# Reshaping a nanobody against a DUF6265 protein

The target was a DUF6265 domain-containing protein from Dyadobacter: MTRQTGFSKCVMRNGLVVLLLASAAMIQGEGFTKSDFEKLSAIVGSWKMQRSGGNMYETWRRVSPVEFSGISYKIENGDTIKLETVRLYLSNRRVIYAPVAFGQNDEKEVLFDLKSIEGKKFIFENPKHDFPQRIGYAFLPADSLHAYIEGTIDSKPRHIDYKYSKLR

The starting nanobody, numbered sequentially along its chain, was: QVQLVESGGALVQPGGSLRLSCAASGFISSSSIMRWYRQAPGKEREWVAGMHRLWDVISYEDSVKGRFTISRDDARNTVYLQMNSLKPEDTAVYYCNVRFTPEYWGQGTQVTVSS

Here is the predicted structure of the unmutated complex.
Amino acid sequence: MTRQTGFSKCVMRNGLVVLLLASAAMIQGEGFTKSDFEKLSAIVGSWKMQRSGGNMYETWRRVSPVEFSGISYKIENGDTIKLETVRLYLSNRRVIYAPVAFGQNDEKEVLFDLKSIEGKKFIFENPKHDFPQRIGYAFLPADSLHAYIEGTIDSKPRHIDYKYSKLR
Amino acid sequence: QVQLVESGGALVQPGGSLRLSCAASGFISSSSIMRWYRQAPGKEREWVAGMHRLWDVISYEDSVKGRFTISRDDARNTVYLQMNSLKPEDTAVYYCNVRFTPEYWGQGTQVTVSS
Repeated sequence: MTRQTGFSKCVMRNGLVVLLLASAAMIQGEGFTKSDFEKLSAIVGSWKMQRSGGNMYETWRRVSPVEFSGISYKIENGDTIKLETVRLYLSNRRVIYAPVAFGQNDEKEVLFDLKSIEGKKFIFENPKHDFPQRIGYAFLPADSLHAYIEGTIDSKPRHIDYKYSKLR
Repeated sequence: QVQLVESGGALVQPGGSLRLSCAASGFISSSSIMRWYRQAPGKEREWVAGMHRLWDVISYEDSVKGRFTISRDDARNTVYLQMNSLKPEDTAVYYCNVRFTPEYWGQGTQVTVSS
């Protein structure tokens, strides 16, 4: 239920013009609520995926009623590599997944907007990012989490799955 | 609103040491990343070091690894950059940065390494 067209709401002299969201298909009843965001609380905890080339980990903590913080990394030969941190937060009815890679480059956060919730599957998008353009998290039975990244590299599709189990 | 104030920049001889401080005047979220940048004359500003406040992960630019150490004092809302074995190429204005939305920058402190 997304459409609400509205007229400009003008505040008279020395006030401000308040424009209700009215243009394209994005207004008013659109976006995500605190209740929607709270469904992501299933992400809290530590997650491990066993791999032949080294184990992958994600650990998530709640930092406020509207924010979770995550860290992901790989352990290879006793060394921590490929370290990223993520802010996952609700702001202005948007749910944002904002990773930053540590160590190699001083990169800015890349913002991915929550696009859809399909049961326990959450899909985030940034169509303008080089790769990935989509990030998914699906919370599965038996303390399992299926994460994935996907998009295109040089006009070729790419999809990478991460199948995690929750650590005790 | 957060303000960042750097201090500790000075003239120092090659091989010397210096500690920079960056004091924050407001709330900084635990999910923030505290960073140091530097800008030498005629060059672009470059990242030097960063520290995530919640996860305590730290990273350094390759040219300063082993010589520089980032640290913090949460009670004083301050981040530090300890710089050892200083070289002439470390001469720059050093800036403190806090990364989240919004981003904050300090006004910088001058470090000069010269004999």

Every structure here, and every judgment about binding, came from computation rather than measurement.

## CDR1 and CDR2 beside target V63 and F102

The first mutant was S30->E/I58->T. In the binder, S30 of CDR1 grazed target V63, while I58 of CDR2 had no lasting partner. The predicted grip tightened. E30 still grazed V63, T58 brushed target F102, and framework W47 gained contact with target Q104. Better seating may have helped, though neither substitution could be credited alone. Both entered the parent sequence.

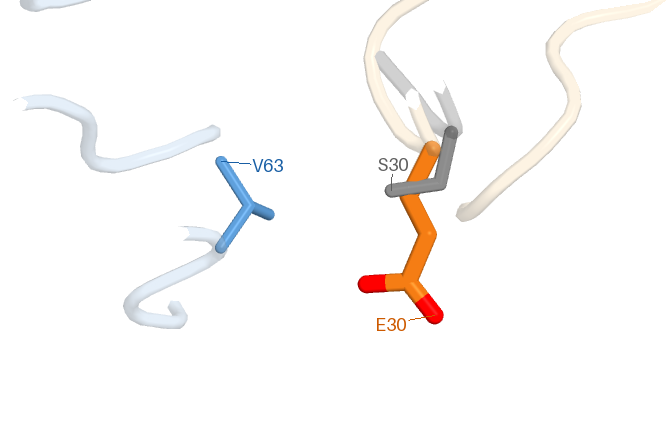
S30->E beside target V63, with the old side chain gray, the new one orange and target residues blue. Dashes in these pictures mark polar contacts in a single prediction; some don't hold up in repeat predictions, and the text doesn't count them.

## CDR2 and CDR3 along the target's strands

In M51->F/F100->M, the old CDR2 methionine skimmed target F102, and the CDR3 phenylalanine lay against target R87 and E109. The change hurt predicted binding. F51 added no contact and M100 only grazed R87, suggesting that the ring's packing was missed.

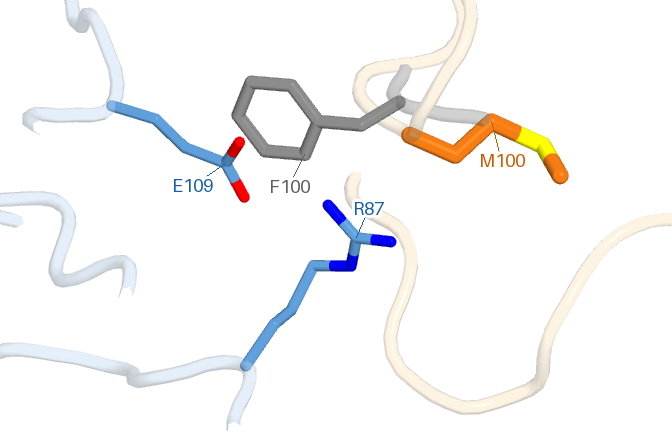
F100->M with target R87 and E109.

Next came L54->I/R99->K, where CDR2's L54 rested on target R61 and CDR3's R99 brushed target E107 and K108. The computed verdict was an impaired binder. I54 kept R61, and K99 brushed only E107. Binder R35 even gained a salt bridge to E107, and binder F100 reached target V100, so the contacts left the loss unexplained.

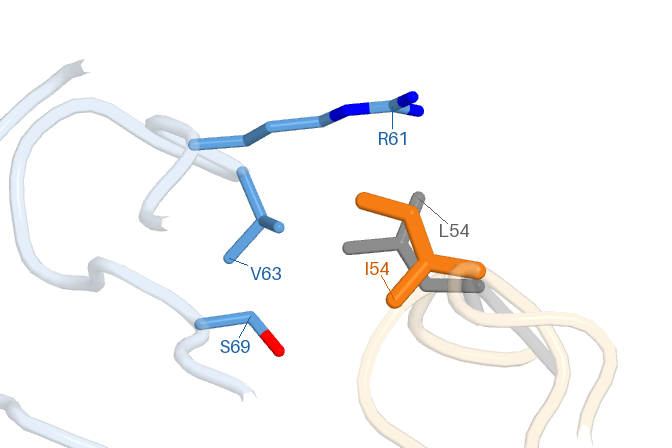
L54->I with target R61, V63 and S69.

W55->F/S59->G altered CDR2. W55 lay across target T59, R61, S69, G70 and I71, hydrogen-bonding to S69 and the G70 backbone, while S59 met target F102 and G103. Predicted binding worsened sharply. F55 kept the packing but, lacking the indole NH, lost the hydrogen bonds, and G59 merely skimmed F102. The missing bonds were a plausible cause, though not an isolated one.

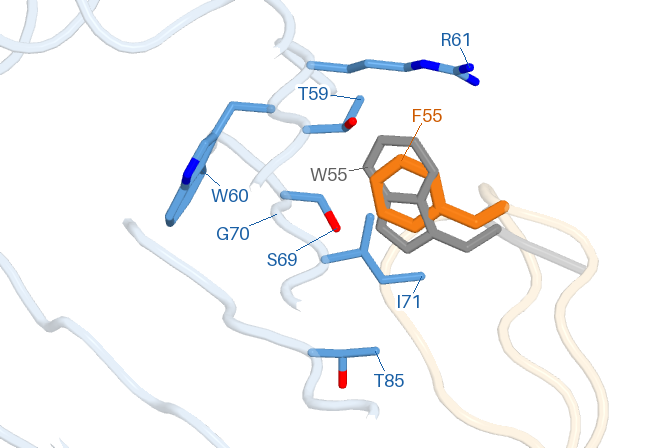
W55->F with target T59, W60, R61, S69, G70, I71 and T85.

## Around target V63, E67 and R87

Before S31->A/F100->K, CDR1's S31 hydrogen-bonded to target E67 and touched target R87, while F100 covered R87 and target E109. According to the prediction, this mutant held the target less well. A31 traded its contacts for target V63. K100 formed a salt bridge with E67 but sat against R87, where repulsion between positive charges probably offset the gain.

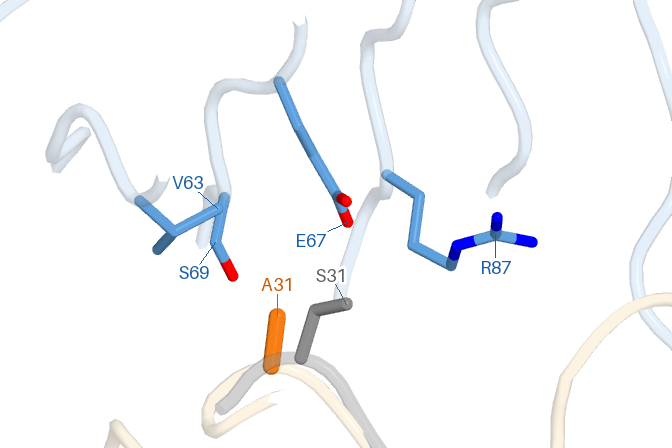
S31->A with target V63, E67, S69 and R87.

E30->I/S59->G replaced a glutamate grazing target V63 and the serine against target F102 and G103. The modelled grip loosened greatly. The nanobody docked differently, with I30 making a backbone hydrogen bond to target E107 and G59 brushing target R158. That rearrangement obscured each substitution's role.

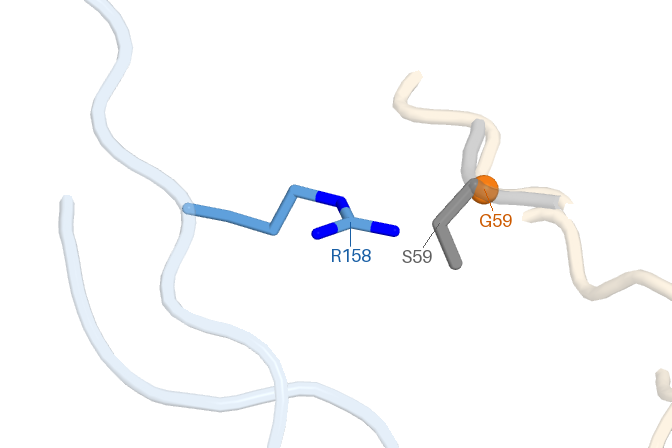
S59->G near target R158, with the old binder laid onto the new pose.

## CDR2 over target L83, T85 and F102

V57->S changed a CDR2 valine nestled against target L83 and F102. It severely hurt predicted binding, and no reliable bound arrangement emerged. A small polar serine was presumably a poor partner for those hydrophobic side chains.

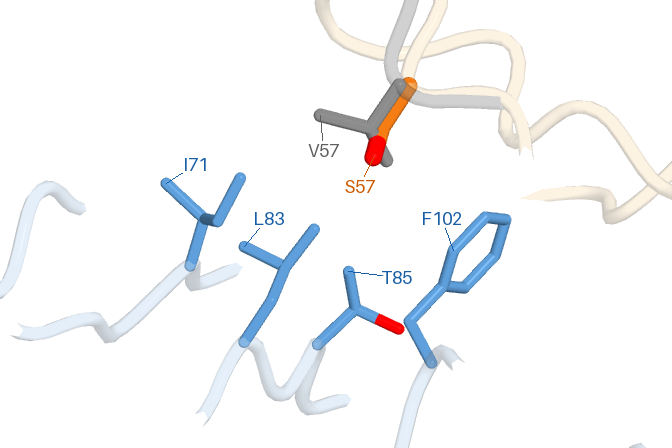
V57->S laid onto the parent's pose, with target I71, L83, T85 and F102.

H52->S/W55->F replaced the CDR2 histidine lying on target T85 and F102, along with the tryptophan bonded to target S69 and G70. The prediction was a badly impaired binder, with no dependable placement. Giving up both the histidine ring and the indole's hydrogen bonding may have removed too much support.

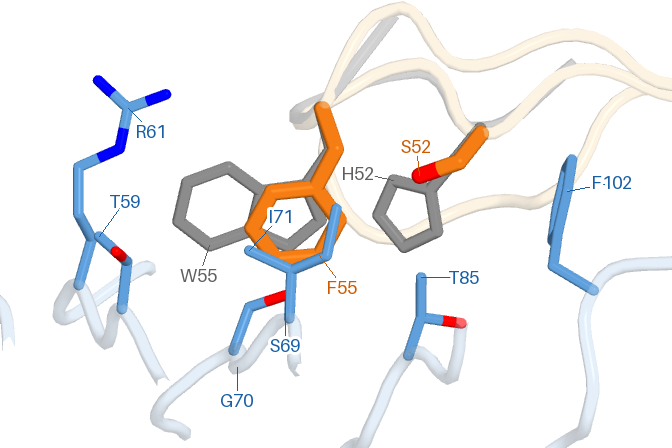
H52->S/W55->F laid onto the parent's pose, with target T59, R61, S69, G70, I71, T85 and F102.

## The surfaces at target R61 and R87

In L54->A/F100->W, the leucine had leaned on target R61, and the phenylalanine on target R87 and E109. Computed binding worsened. Yet A54 made a backbone hydrogen bond to R61, and W100 kept both partners, added target V100 and hydrogen-bonded to E109. Binder E30 also formed a salt bridge with R61. These gains offered no explanation for the decline.

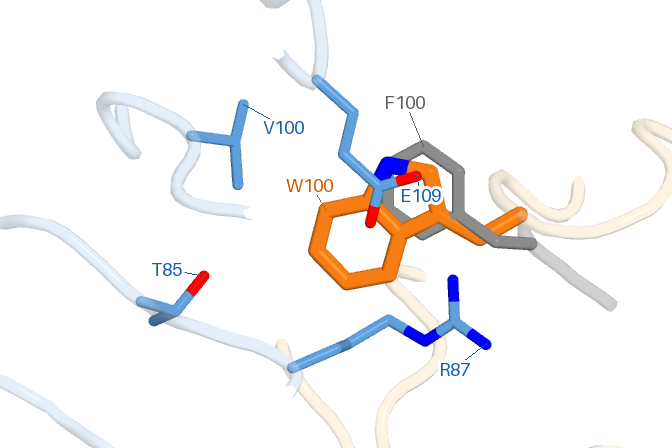
F100->W with target T85, R87, V100 and E109.

F100->R changed only the ring on target R87 and E109. The mutant was predicted to be worse at holding the target. R100 lost that packing and brought a positive charge near R87. These costs apparently outweighed new hydrogen bonds from binder S29 to target E67 and from binder T101 to E109.

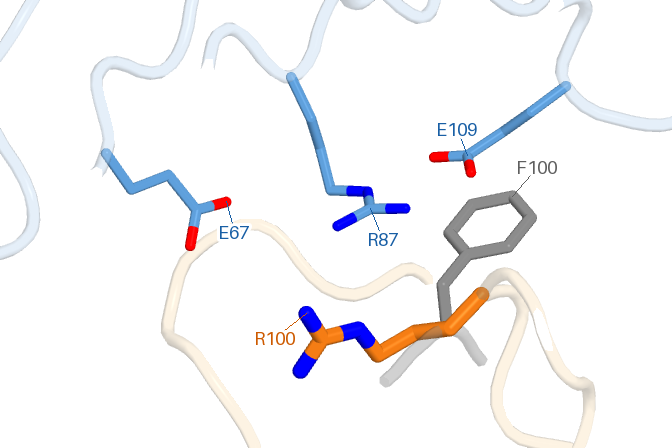
F100->R with target E67, R87 and E109.

With L54->P, the leucine on target R61 became proline. The expected grip loosened drastically, and the nanobody could not be placed with confidence. Proline restricts the backbone and lacks an amide hydrogen, so it may have distorted the loop carrying binder W55.

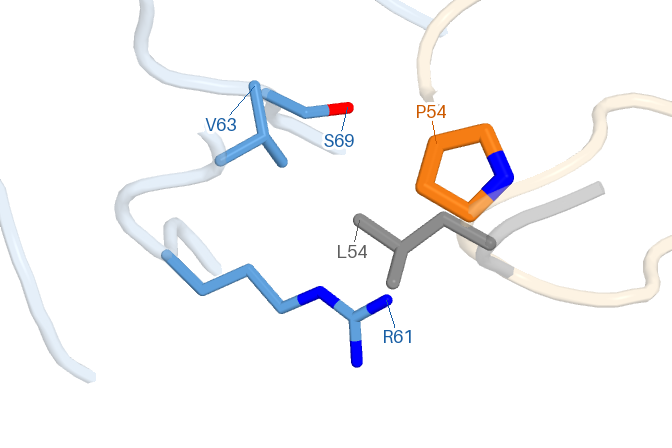
L54->P with target R61, V63 and S69.

S31->T/F100->R exchanged the serine bonded to target E67 and the ring on target R87 and E109. The pair hurt modelled binding. T31 preserved the bond and met target V63, while R100 formed a salt bridge with E67. But R100 also pressed against R87, again suggesting a penalty for like charges.

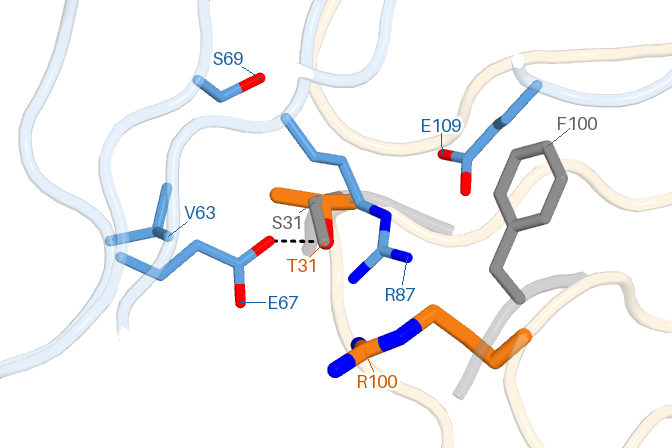
S31->T/F100->R with target V63, E67, S69, R87 and E109.

R99->Y/F100->Y replaced the arginine skimming target E107 and K108, and the ring on target R87 and E109. The computed verdict was an improved binder. Y99 lay along K108 and E109, hydrogen-bonding to the E109 backbone, while Y100 kept R87 and hydrogen-bonded to target E67. Uncharged rings with hydroxyls seemed to suit this mixture of charges, although their separate effects were untested. Elsewhere, binder V57 shifted from target L83 to K82, and binder S59 left target G103. Both tyrosines joined the parent sequence.

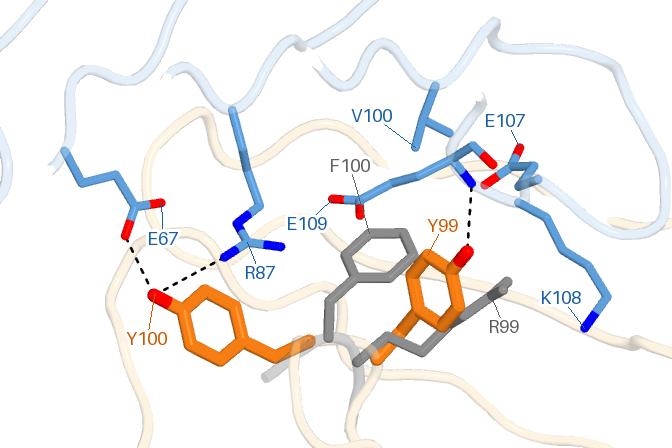
R99->Y/F100->Y with target E67, R87, V100, E107, K108 and E109.

Going into L54->P/Y100->K, the leucine lightly touched target R61, V63 and S69, and the tyrosine engaged target E67 and R87. Predicted binding worsened greatly, leaving no trustworthy pose. The proline alone might have sufficed, given its earlier result, and lysine may have added repulsion from R87.

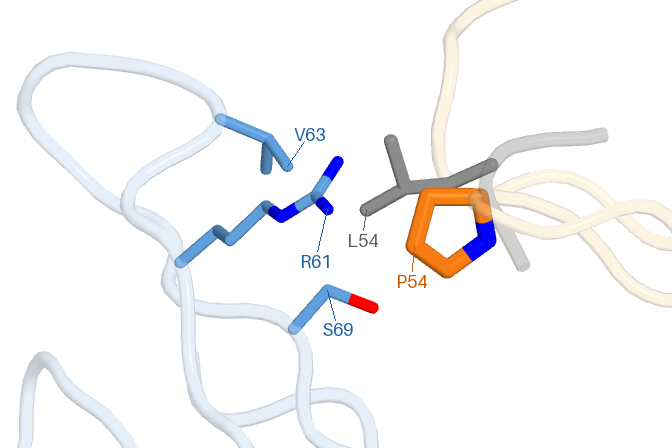
L54->P laid onto the parent's pose, with target R61, V63 and S69.

## CDR2 on either side of binder W55

S59->G removed a hydroxyl that, in this parent sequence, hydrogen-bonded to target E107. According to the prediction, the nanobody became better at holding the target. G59 only brushed target F102 and G103, but binder V57 returned from target K82 to L83. Glycine may have let the loop settle. Its earlier appearances had therefore probably suffered from the accompanying substitutions, although the parent also differed. G59 was carried forward.

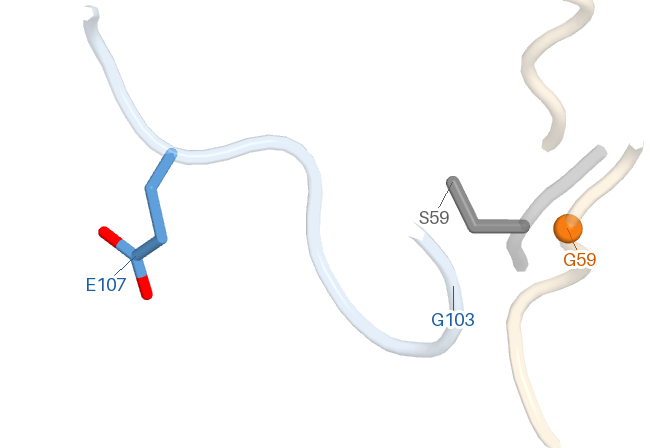
S59->G with target G103 and E107.

H52->Q/L54->F replaced the histidine on target T85 and F102 and the leucine grazing target R61, V63 and S69. The predicted grip loosened markedly. F54 pressed closer to those neighbours, but Q52 lost T85, and binder Y100 and T101 lost their hydrogen bonds to target E67 and R87. The disturbance apparently spread to CDR3.

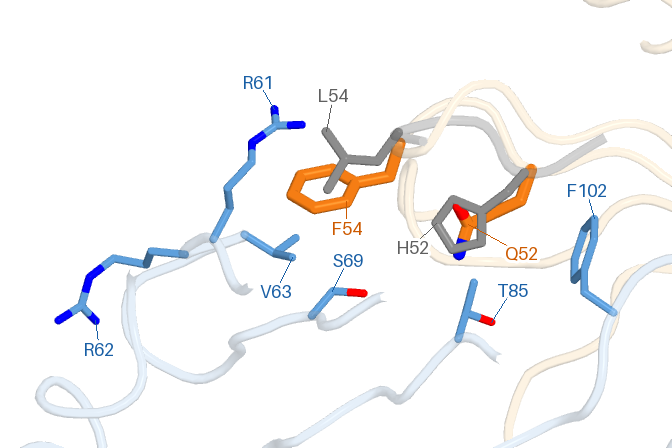
H52->Q/L54->F with target R61, R62, V63, S69, T85 and F102.

L54->F then came alone, replacing the same light contacts with target R61, V63 and S69. The change hurt predicted binding, though less than the pair had. F54 rested on R61 only, and binder W47 gained target G103. The ring perhaps fitted less well than leucine, and the milder loss implicated H52->Q in the previous result.

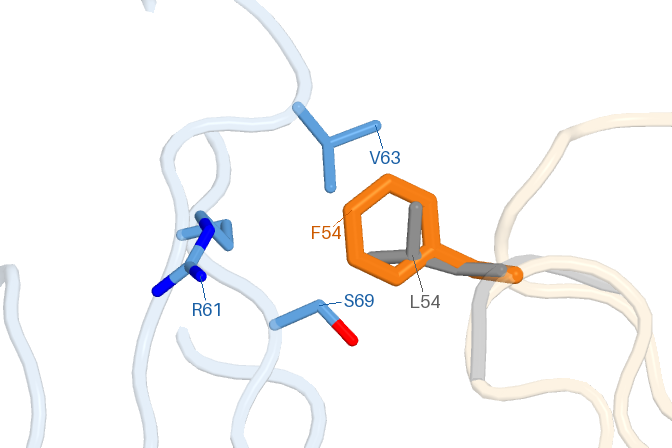
L54->F with target R61, V63 and S69.

## The interface as a whole

The best design carried S30->E/I58->T/S59->G/R99->Y/F100->Y and was predicted to bind far better than the start, through a confidently modelled interface: QVQLVESGGALVQPGGSLRLSCAASGFISESSIMRWYRQAPGKEREWVAGMHRLWDVTGYEDSVKGRFTISRDDARNTVYLQMNSLKPEDTAVYYCNVYYTPEYWGQGTQVTVSS

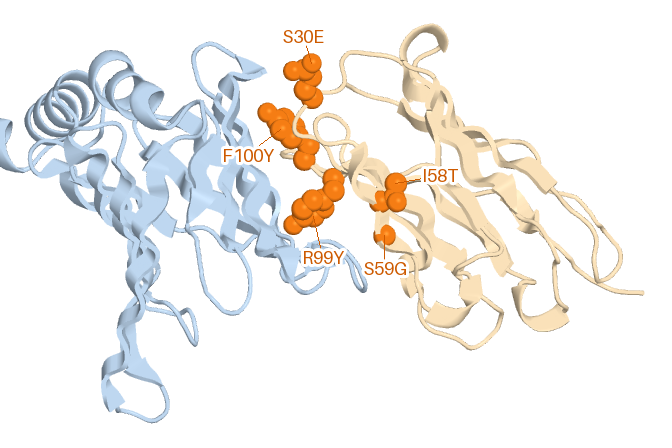
The final complex, with the target pale blue, the binder pale orange and the changed side chains as orange spheres.

So what did this target want? In the binder's CDR2, the predictions favored tryptophan at 55, spanning the target's strands and hydrogen-bonding to S69 and G70. They also favored histidine at 52 against target T85 and F102, and hydrophobic valine at 57 against target L83 and F102. Leucine was preferred at 54, and glycine at 59 in the tyrosine-bearing parent.

In CDR3, they favored tyrosines at 99 and 100, combining packing with hydrogen bonds to target E109 and E67. Binder S31 and T101 added hydrogen bonds to target E67 and R87, while binder I33, R35 and W47 held the target loop from F102 to E107.

The predictions argued against proline at 54, serine at 57, and positive charge at 100 beside target R87. Extra contacts alone did not guarantee better predicted binding.